Engineer: The target is an ArsC/Spx/MgsR family protein from Saccharicrinis aurantiacus.

Target sequence: MKVIFFEKPGCINNTKQKALLAEHNVEVEAKSLLTEQWTKESLRPFFGNLPINKWFNSTAPSIKNGNIKPSDFDEESAIEVMLKEPLLIRRPLMIIDGHRVCGFDHPKVQKLINNIDTSELLVCPQQNNKCD

Starting minibinder sequence: SNLSAREIEERLKEYYKNQIIPVYEEIRRKVGGVTESEYEEFLDFVKNAGKYSSRVLMNVAEDLKKYLAEN

Predicted complex (target, then binder):
Amino acid sequence: MKVIFFEKPGCINNTKQKALLAEHNVEVEAKSLLTEQWTKESLRPFFGNLPINKWFNSTAPSIKNGNIKPSDFDEESAIEVMLKEPLLIRRPLMIIDGHRVCGFDHPKVQKLINNIDTSELLVCPQQNNKCD
Amino acid sequence: SNLSAREIEERLKEYYKNQIIPVYEEIRRKVGGVTESEYEEFLDFVKNAGKYSSRVLMNVAEDLKKYLAEN
């Protein structure tokens, strides 16, 4: 099984996530999220029906220093700011069997690394994110 | 080899301490682009290395070494 994985190269969490996928016999084609030529049309589908605050990388420097507040954005302005500052995009973005998804906690991603129903387990791919 | 799980964990901890932490520090210093949050995530990953299989730990180590070598 092959997936496309949009990462920040050298990021430890993205590196760990690729290793977890490989351990479960998933072939990963990694691409740099930071150098990908994003457009509104190419980026928007990854977020699906997620609330807009879940599109953002909460650990991005611009968010942590208060220059950018996810709550200030609507759908169109969120995409526009992310095209200008890709570090704001929640990682990873993935394509799995043609389906575009956002976040390693996405059900389609979790199925690749867990043969059990993940809805009963709160999965935290990043230790700094609370499992709810 | 037929090392016990404890012996494997100890060898992996020493491998990370002696080899992989220095690799990540060199990525941070030489390549750059490592945010403060990402550095903290790396330290947390190393602290919690026992939660991962030896295969995952070795794959992460190899990817980091490759990233440093290419940059």

Analyst: Every structure and outcome here reflects how a computational model sees the interface, and none is a laboratory measurement.

Engineer: The first design is L64->I, in the binder's third helix. L64 only grazes the target's G10, I12 and T15. How does it fare?

Analyst: It ranks far worse than the starting design, which remains the parent. I64 keeps just a faint contact with I12. Such small contact changes hardly explain the drop, but isoleucine branches close to the backbone and may fit this helix poorly.

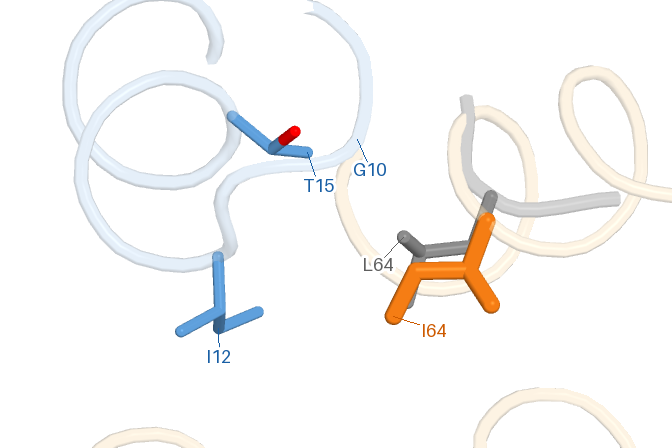
L64->I near target G10, I12 and T15, with the old side chain in gray, the new one in orange and target residues in blue. Each close-up shows one of several predicted models, with close polar atoms joined by dashes; only those that persist from model to model count as bonds in the text.

Engineer: What about T35->M? This binder loop residue rests against the target's P61.

Analyst: Predicted affinity is much lower. The binder can no longer be placed reliably, so there are no new contacts to interpret. Perhaps compact threonine suits the loop in a way that long, flexible methionine does not.

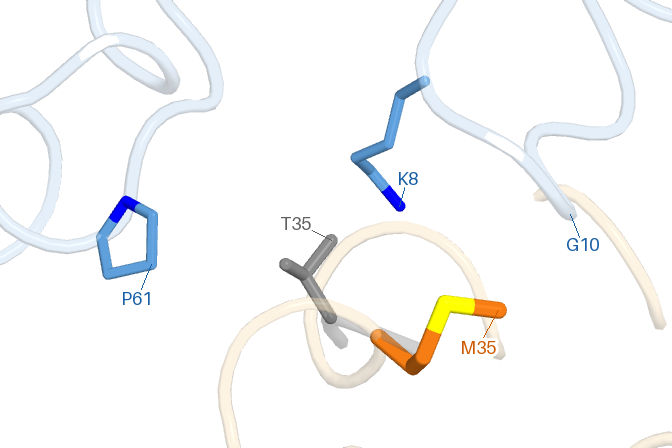
T35->M, with target K8, G10 and P61.

Engineer: Next is E41->D + N59->D. In the binder's second helix, E41 hydrogen-bonds to target N13, and in the third, N59 lies against target A19.

Analyst: This design ranks better and becomes the parent. D41 keeps the hydrogen bond and also packs against N13, while D59 still meets A19. Elsewhere, binder R55 gains a hydrogen bond to the backbone of target A22, and binder S37 loses its bond to target K64. The shorter acid may fit N13 more snugly, but neither substitution can be credited alone.

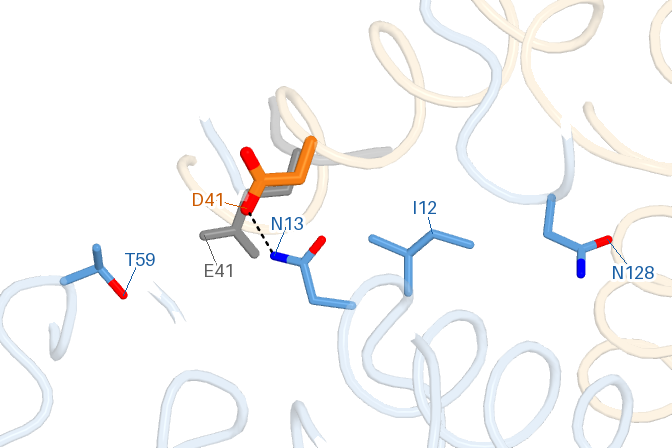
E41->D, with target I12, N13 and T59.

Engineer: On that parent, what does V56->I do? The valine, in the third helix, touches target A19, L20 and E23.

Analyst: It is predicted to be harmful. I56 keeps A19 and E23 but loses L20, although binder Y24 gains a hydrogen bond to the backbone of target G10. The extra carbon may keep the binder from settling against the target's helix.

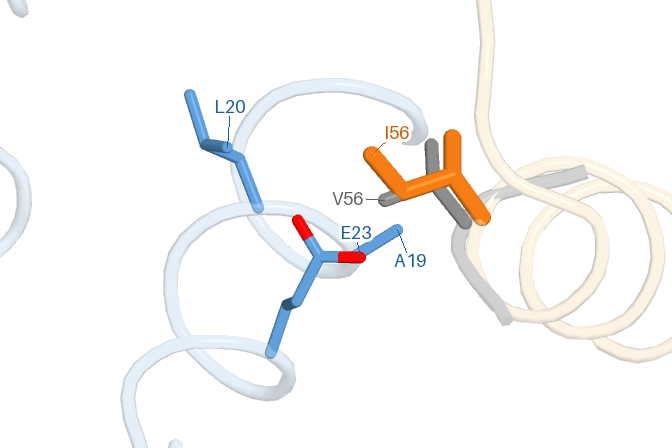
V56->I, with target A19, L20 and E23.

Engineer: And F45->L? This ring in the second helix sits against target I12 and K16.

Analyst: The design ranks far worse. L45 reaches only K16, and binder V56 loses target L20 and E23. New contacts form, from binder Y24 and L64 to target I12 and from binder R55 to target A22, but they apparently cannot replace a broad ring spanning I12 and K16.

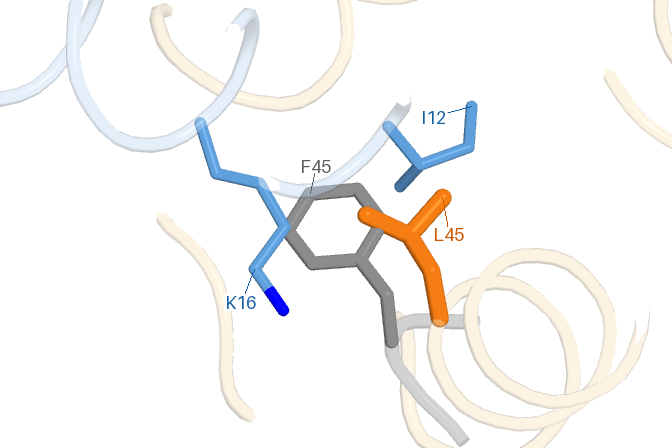
F45->L, with target I12 and K16.

Engineer: Consider E38->D + L64->A. Binder E38, in the second helix, packs against target K8 and forms salt bridges with both K8 and R91. Binder L64 has only its glancing contacts.

Analyst: Predicted affinity is far lower, and no dependable binding arrangement emerges. Aspartate may be too short to reach both positive charges, and alanine may weaken the binder's own packing. Their effects cannot be separated here.

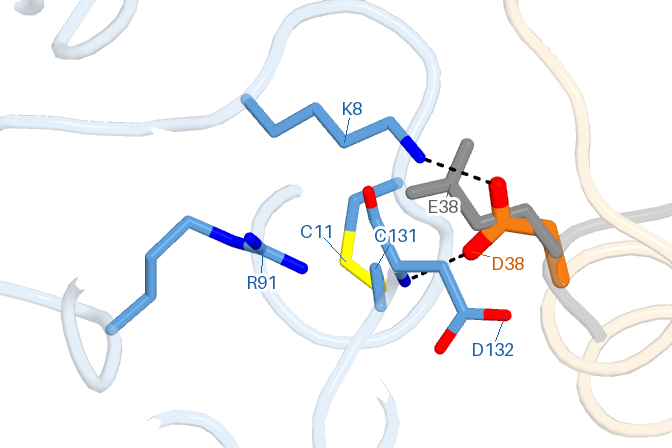
E38->D, with target K8, C11 and R91.

Engineer: How about G33->I + S37->E? The backbone of binder loop residue G33 hydrogen-bonds to target K8, while S37, in the second helix, brushes target T59 and K64.

Analyst: Together they are predicted to be very harmful. I33 keeps the backbone bond and adds packing with K8 and P9, E37 forms a salt bridge with K64, and binder Y24 bonds to the backbone of target G10. However, binder D41 stops packing against target N13, and binder V56 loses target L20. The gains may come at the cost of fit elsewhere, or the loop may need glycine's flexibility.

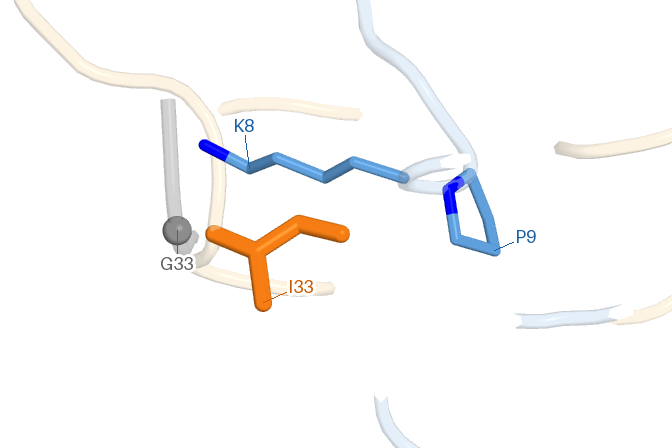
G33->I, with target K8 and P9.

Engineer: What happens with E38->S + S53->E? Binder E38 pairs with target K8 and R91, and binder S53, in a loop, hydrogen-bonds to target E23.

Analyst: That ranks far worse, with the binder's position left uncertain. Serine cannot form salt bridges, and a glutamate at 53 could repel the acidic E23. Either might account for the result.

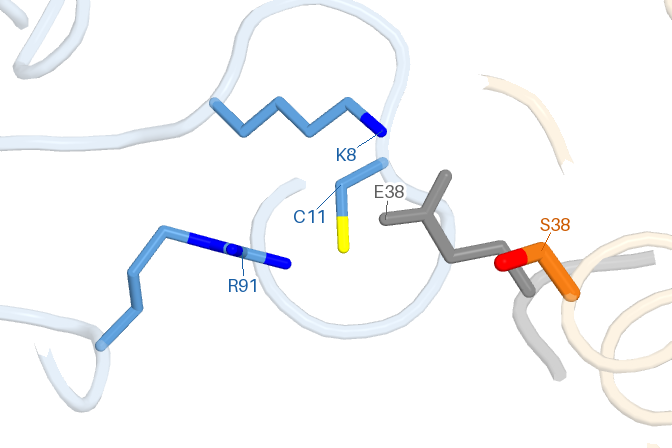
E38->S laid onto the parent's pose, with target K8, C11 and R91.

Engineer: Now F42->M + S53->N. In the second helix, F42 leans on target I12, and S53 has that bond to target E23.

Analyst: Predicted affinity is much lower. M42 still touches I12 and N53 still bonds to E23, though binder R55 loses its bond to the backbone of target A22. The contacts explain little here. Losing the rigid ring or altering the loop's shape could each matter.

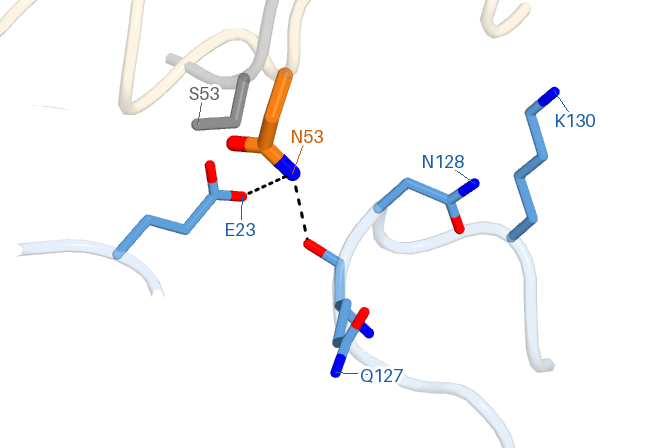
S53->N, with target E23, Q127, N128 and K130.

Engineer: What about E38->D + K51->L? Binder E38 bridges target K8 and R91, whereas K51, also in the second helix, has no lasting contact with the target.

Analyst: The pair is predicted to be strongly harmful. D38 keeps the K8 salt bridge and touches target G10 but loses R91, while L51 stays off the interface. The binder shifts: its Y24 packs against and bonds to target G10, its D41 loses target N13, and its S53 loses the bond to target E23. This suggests that glutamate's reach matters as well as its charge, although K51->L may contribute.

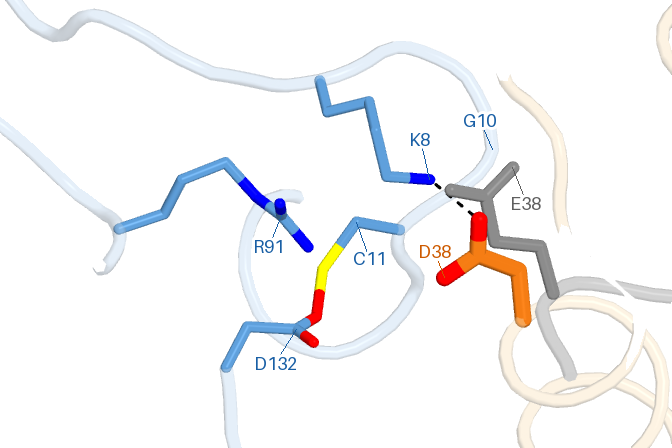
E38->D, with target K8, G10 and R91.

Engineer: Take Y52->D + V60->D. Binder Y52 reaches from a loop to target K16, and V60, in the third helix, nestles against target T15 and K16.

Analyst: It ranks far worse, and the prediction settles on no reliable complex. Acids might seem good partners for a lysine, but these residues probably cover the nonpolar stem of K16. Short, charged aspartates would give up that packing and be costly to bury.

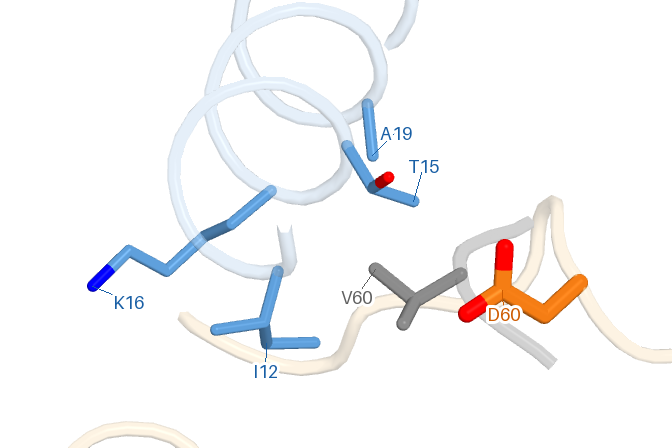
V60->D laid onto the parent's pose, with target I12, T15, K16 and A19.

Engineer: And Y67->R? The tyrosine, in the third helix, lies over the target's loop at P9 and G10.

Analyst: Predicted affinity is far lower. R67 keeps P9 and gains a salt bridge with target E7, but it loses G10 and comes near the like charge of target K18. Binder V56 also loses its packing with target A19, L20 and E23. The ring may help seat the whole helix in a way that the new charge pair does not.

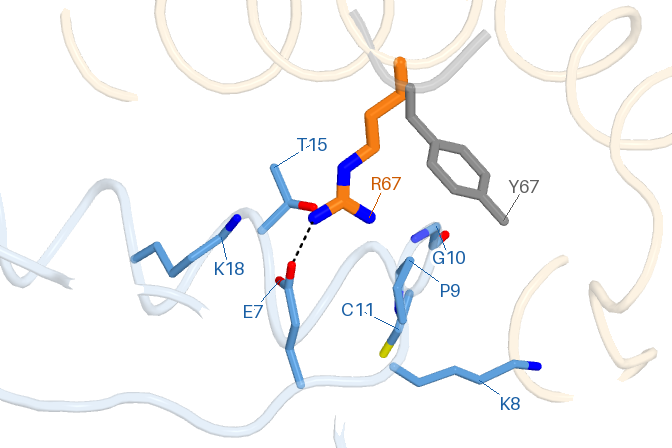
Y67->R, with target E7, P9, G10 and K18.

Engineer: What does D63->E do? In the parent, this third-helix aspartate touches target T15 and forms a salt bridge with target K18.

Analyst: Predicted affinity is higher, so this becomes the parent, with D41 and D59 carried along. E63 keeps both interactions, though it also approaches the negative charge of target E7. The contacts alone do not explain the gain. The longer side chain may meet K18 with less strain.

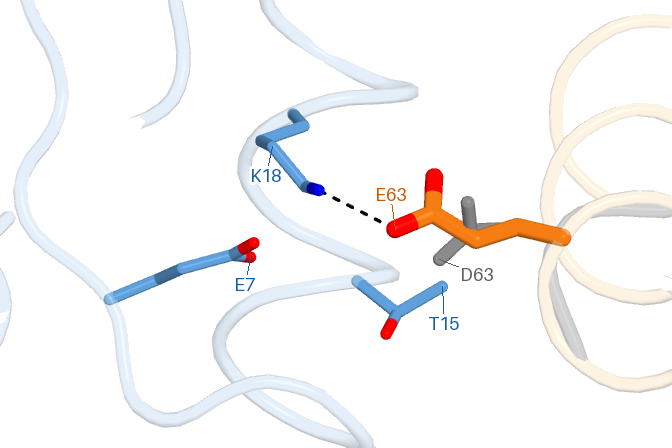
D63->E, with the old binder laid onto the new pose beside target E7, T15 and K18.

Engineer: Next comes I8->Y + Y67->S. Binder I8, in the first helix, makes no consistent target contact. Binder Y67 covers target P9 and G10 and, in this parent, hydrogen-bonds to the P9 backbone.

Analyst: The design ranks much worse. Y8 makes no consistent contact either, and S67 only skims G10. The binder shifts, its R55 losing the bond to target A22 and its V56 losing target L20. Removing the ring at 67 is a plausible cause, though a bulkier residue at 8 could also disturb the fold.

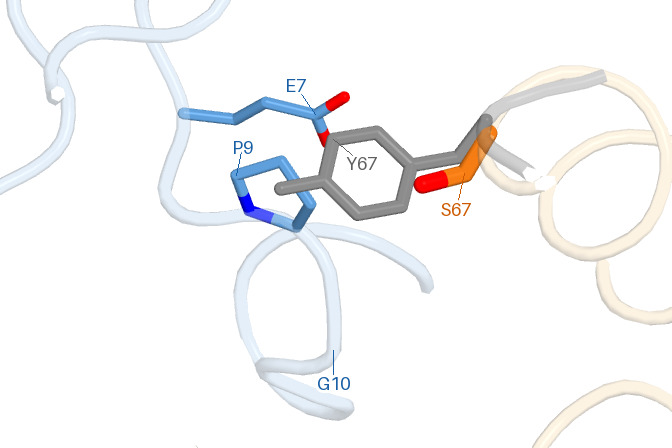
Y67->S, with the old binder laid onto the new pose beside target E7, P9 and G10.

Engineer: How does E38->L + G50->P fare? Binder E38 holds target K8 and R91, and G50, further along the same helix, has no regular target partner.

Analyst: It is predicted to be very harmful, leaving no trustworthy placement. Leucine has no charge to offer K8 and R91, and proline may distort the end of the helix. Both could contribute.

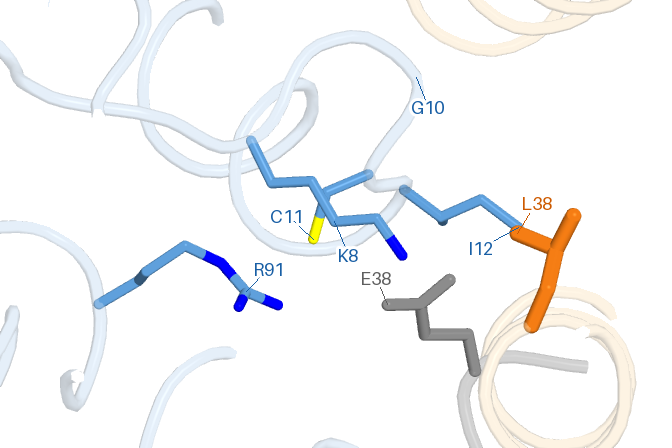
E38->L, with target K8, G10, I12 and R91.

Engineer: And E38->I + V60->Q? These replace the binder's partner for target K8 and R91, and its valine against target T15 and K16.

Analyst: Predicted affinity is much lower, and the binding geometry is unresolved. Isoleucine cannot make the salt bridges, while glutamine may be too long and polar for the valine's site. Their shares of the loss are unknown.

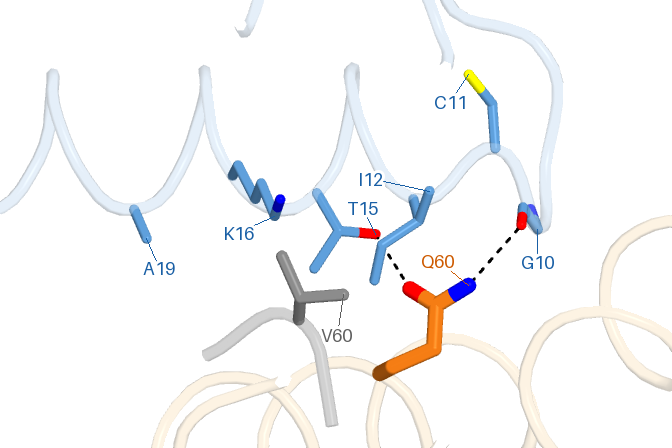
V60->Q, with target I12, T15, K16 and A19.

Engineer: What about L3->W + Y52->D? L3, in the binder's opening loop, has no stable target contact, while Y52 rests on target K16.

Analyst: This ranks far worse and gives no reliable pose. Both designs containing Y52->D behave this way, which suggests that the tyrosine's packing matters, but neither isolates it.

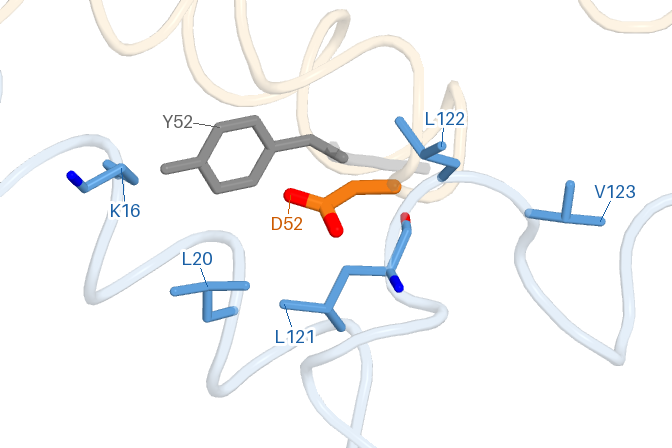
Y52->D laid onto the parent's pose, with target K16, L20, L121 and L122.

Engineer: What does V60->A do? It trims the binder valine that meets target T15 and K16.

Analyst: It is predicted to be strongly harmful. A60 makes only light contact with target T15 and A19, and loses K16. As a lone substitution, it points directly to this position, where valine's bulk probably fills a space against the target's helix.

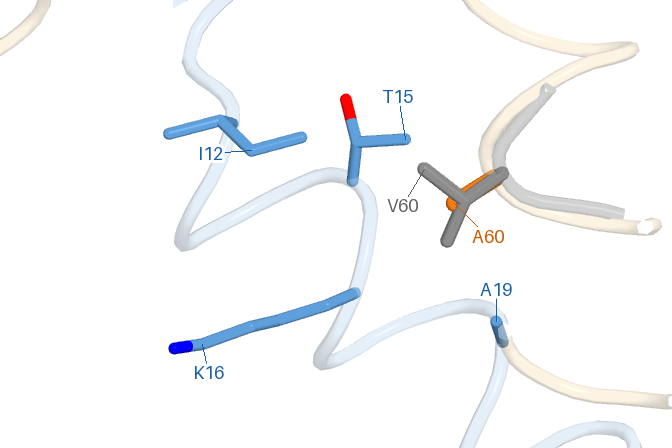
V60->A, with target I12, T15, K16 and A19.

Engineer: Which design is best overall?

Analyst: The one carrying E41->D + N59->D + D63->E. It ranks far better than the start, and its interface is predicted with confidence.

Final sequence: SNLSAREIEERLKEYYKNQIIPVYEEIRRKVGGVTESEYEDFLDFVKNAGKYSSRVLMDVAEELKKYLAEN

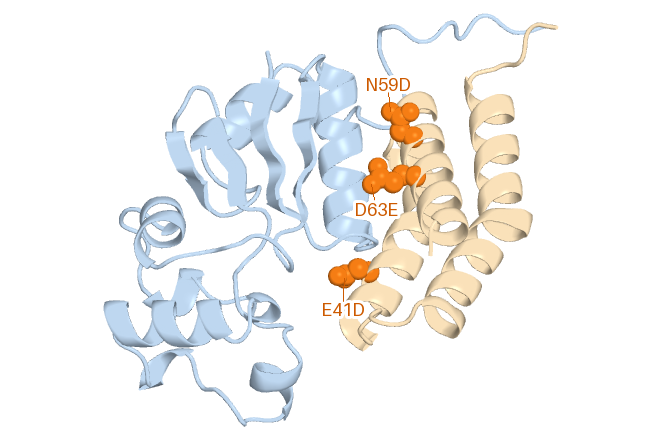
The whole final complex, with the target in pale blue, the binder in pale orange and the substituted side chains D41, D59 and E63 as orange spheres.

Engineer: So what does this target want from a binder?

Analyst: The predictions favor closely fitted nonpolar contacts along the target's helix. The binder's aromatic F42, F45 and Y52 cover target I12 and K16, its V56 and V60 fit against the stretch from T15 to E23, and its Y67 covers the target's P9 and G10. Single substitutions support F45, V56, V60 and Y67, while the evidence for F42 and Y52 comes from paired ones.

They also favor acids of suitable length: binder E38 for target K8 and R91, binder E63 for target K18, and binder D41, introduced together with D59, for target N13. The case for E38 is consistent, but it too rests on paired substitutions. In the binder's loops, small residues appear to suit, with G33, T35 and S53 meeting target K8, P61 and E23 respectively.

The predictions argue against shortening or neutralizing binder E38, removing the interface rings, enlarging V56, shrinking V60 or making it polar, and treating L64 as free to change because it hardly touches the target. They also disfavor adding a salt bridge when existing packing is lost along with it.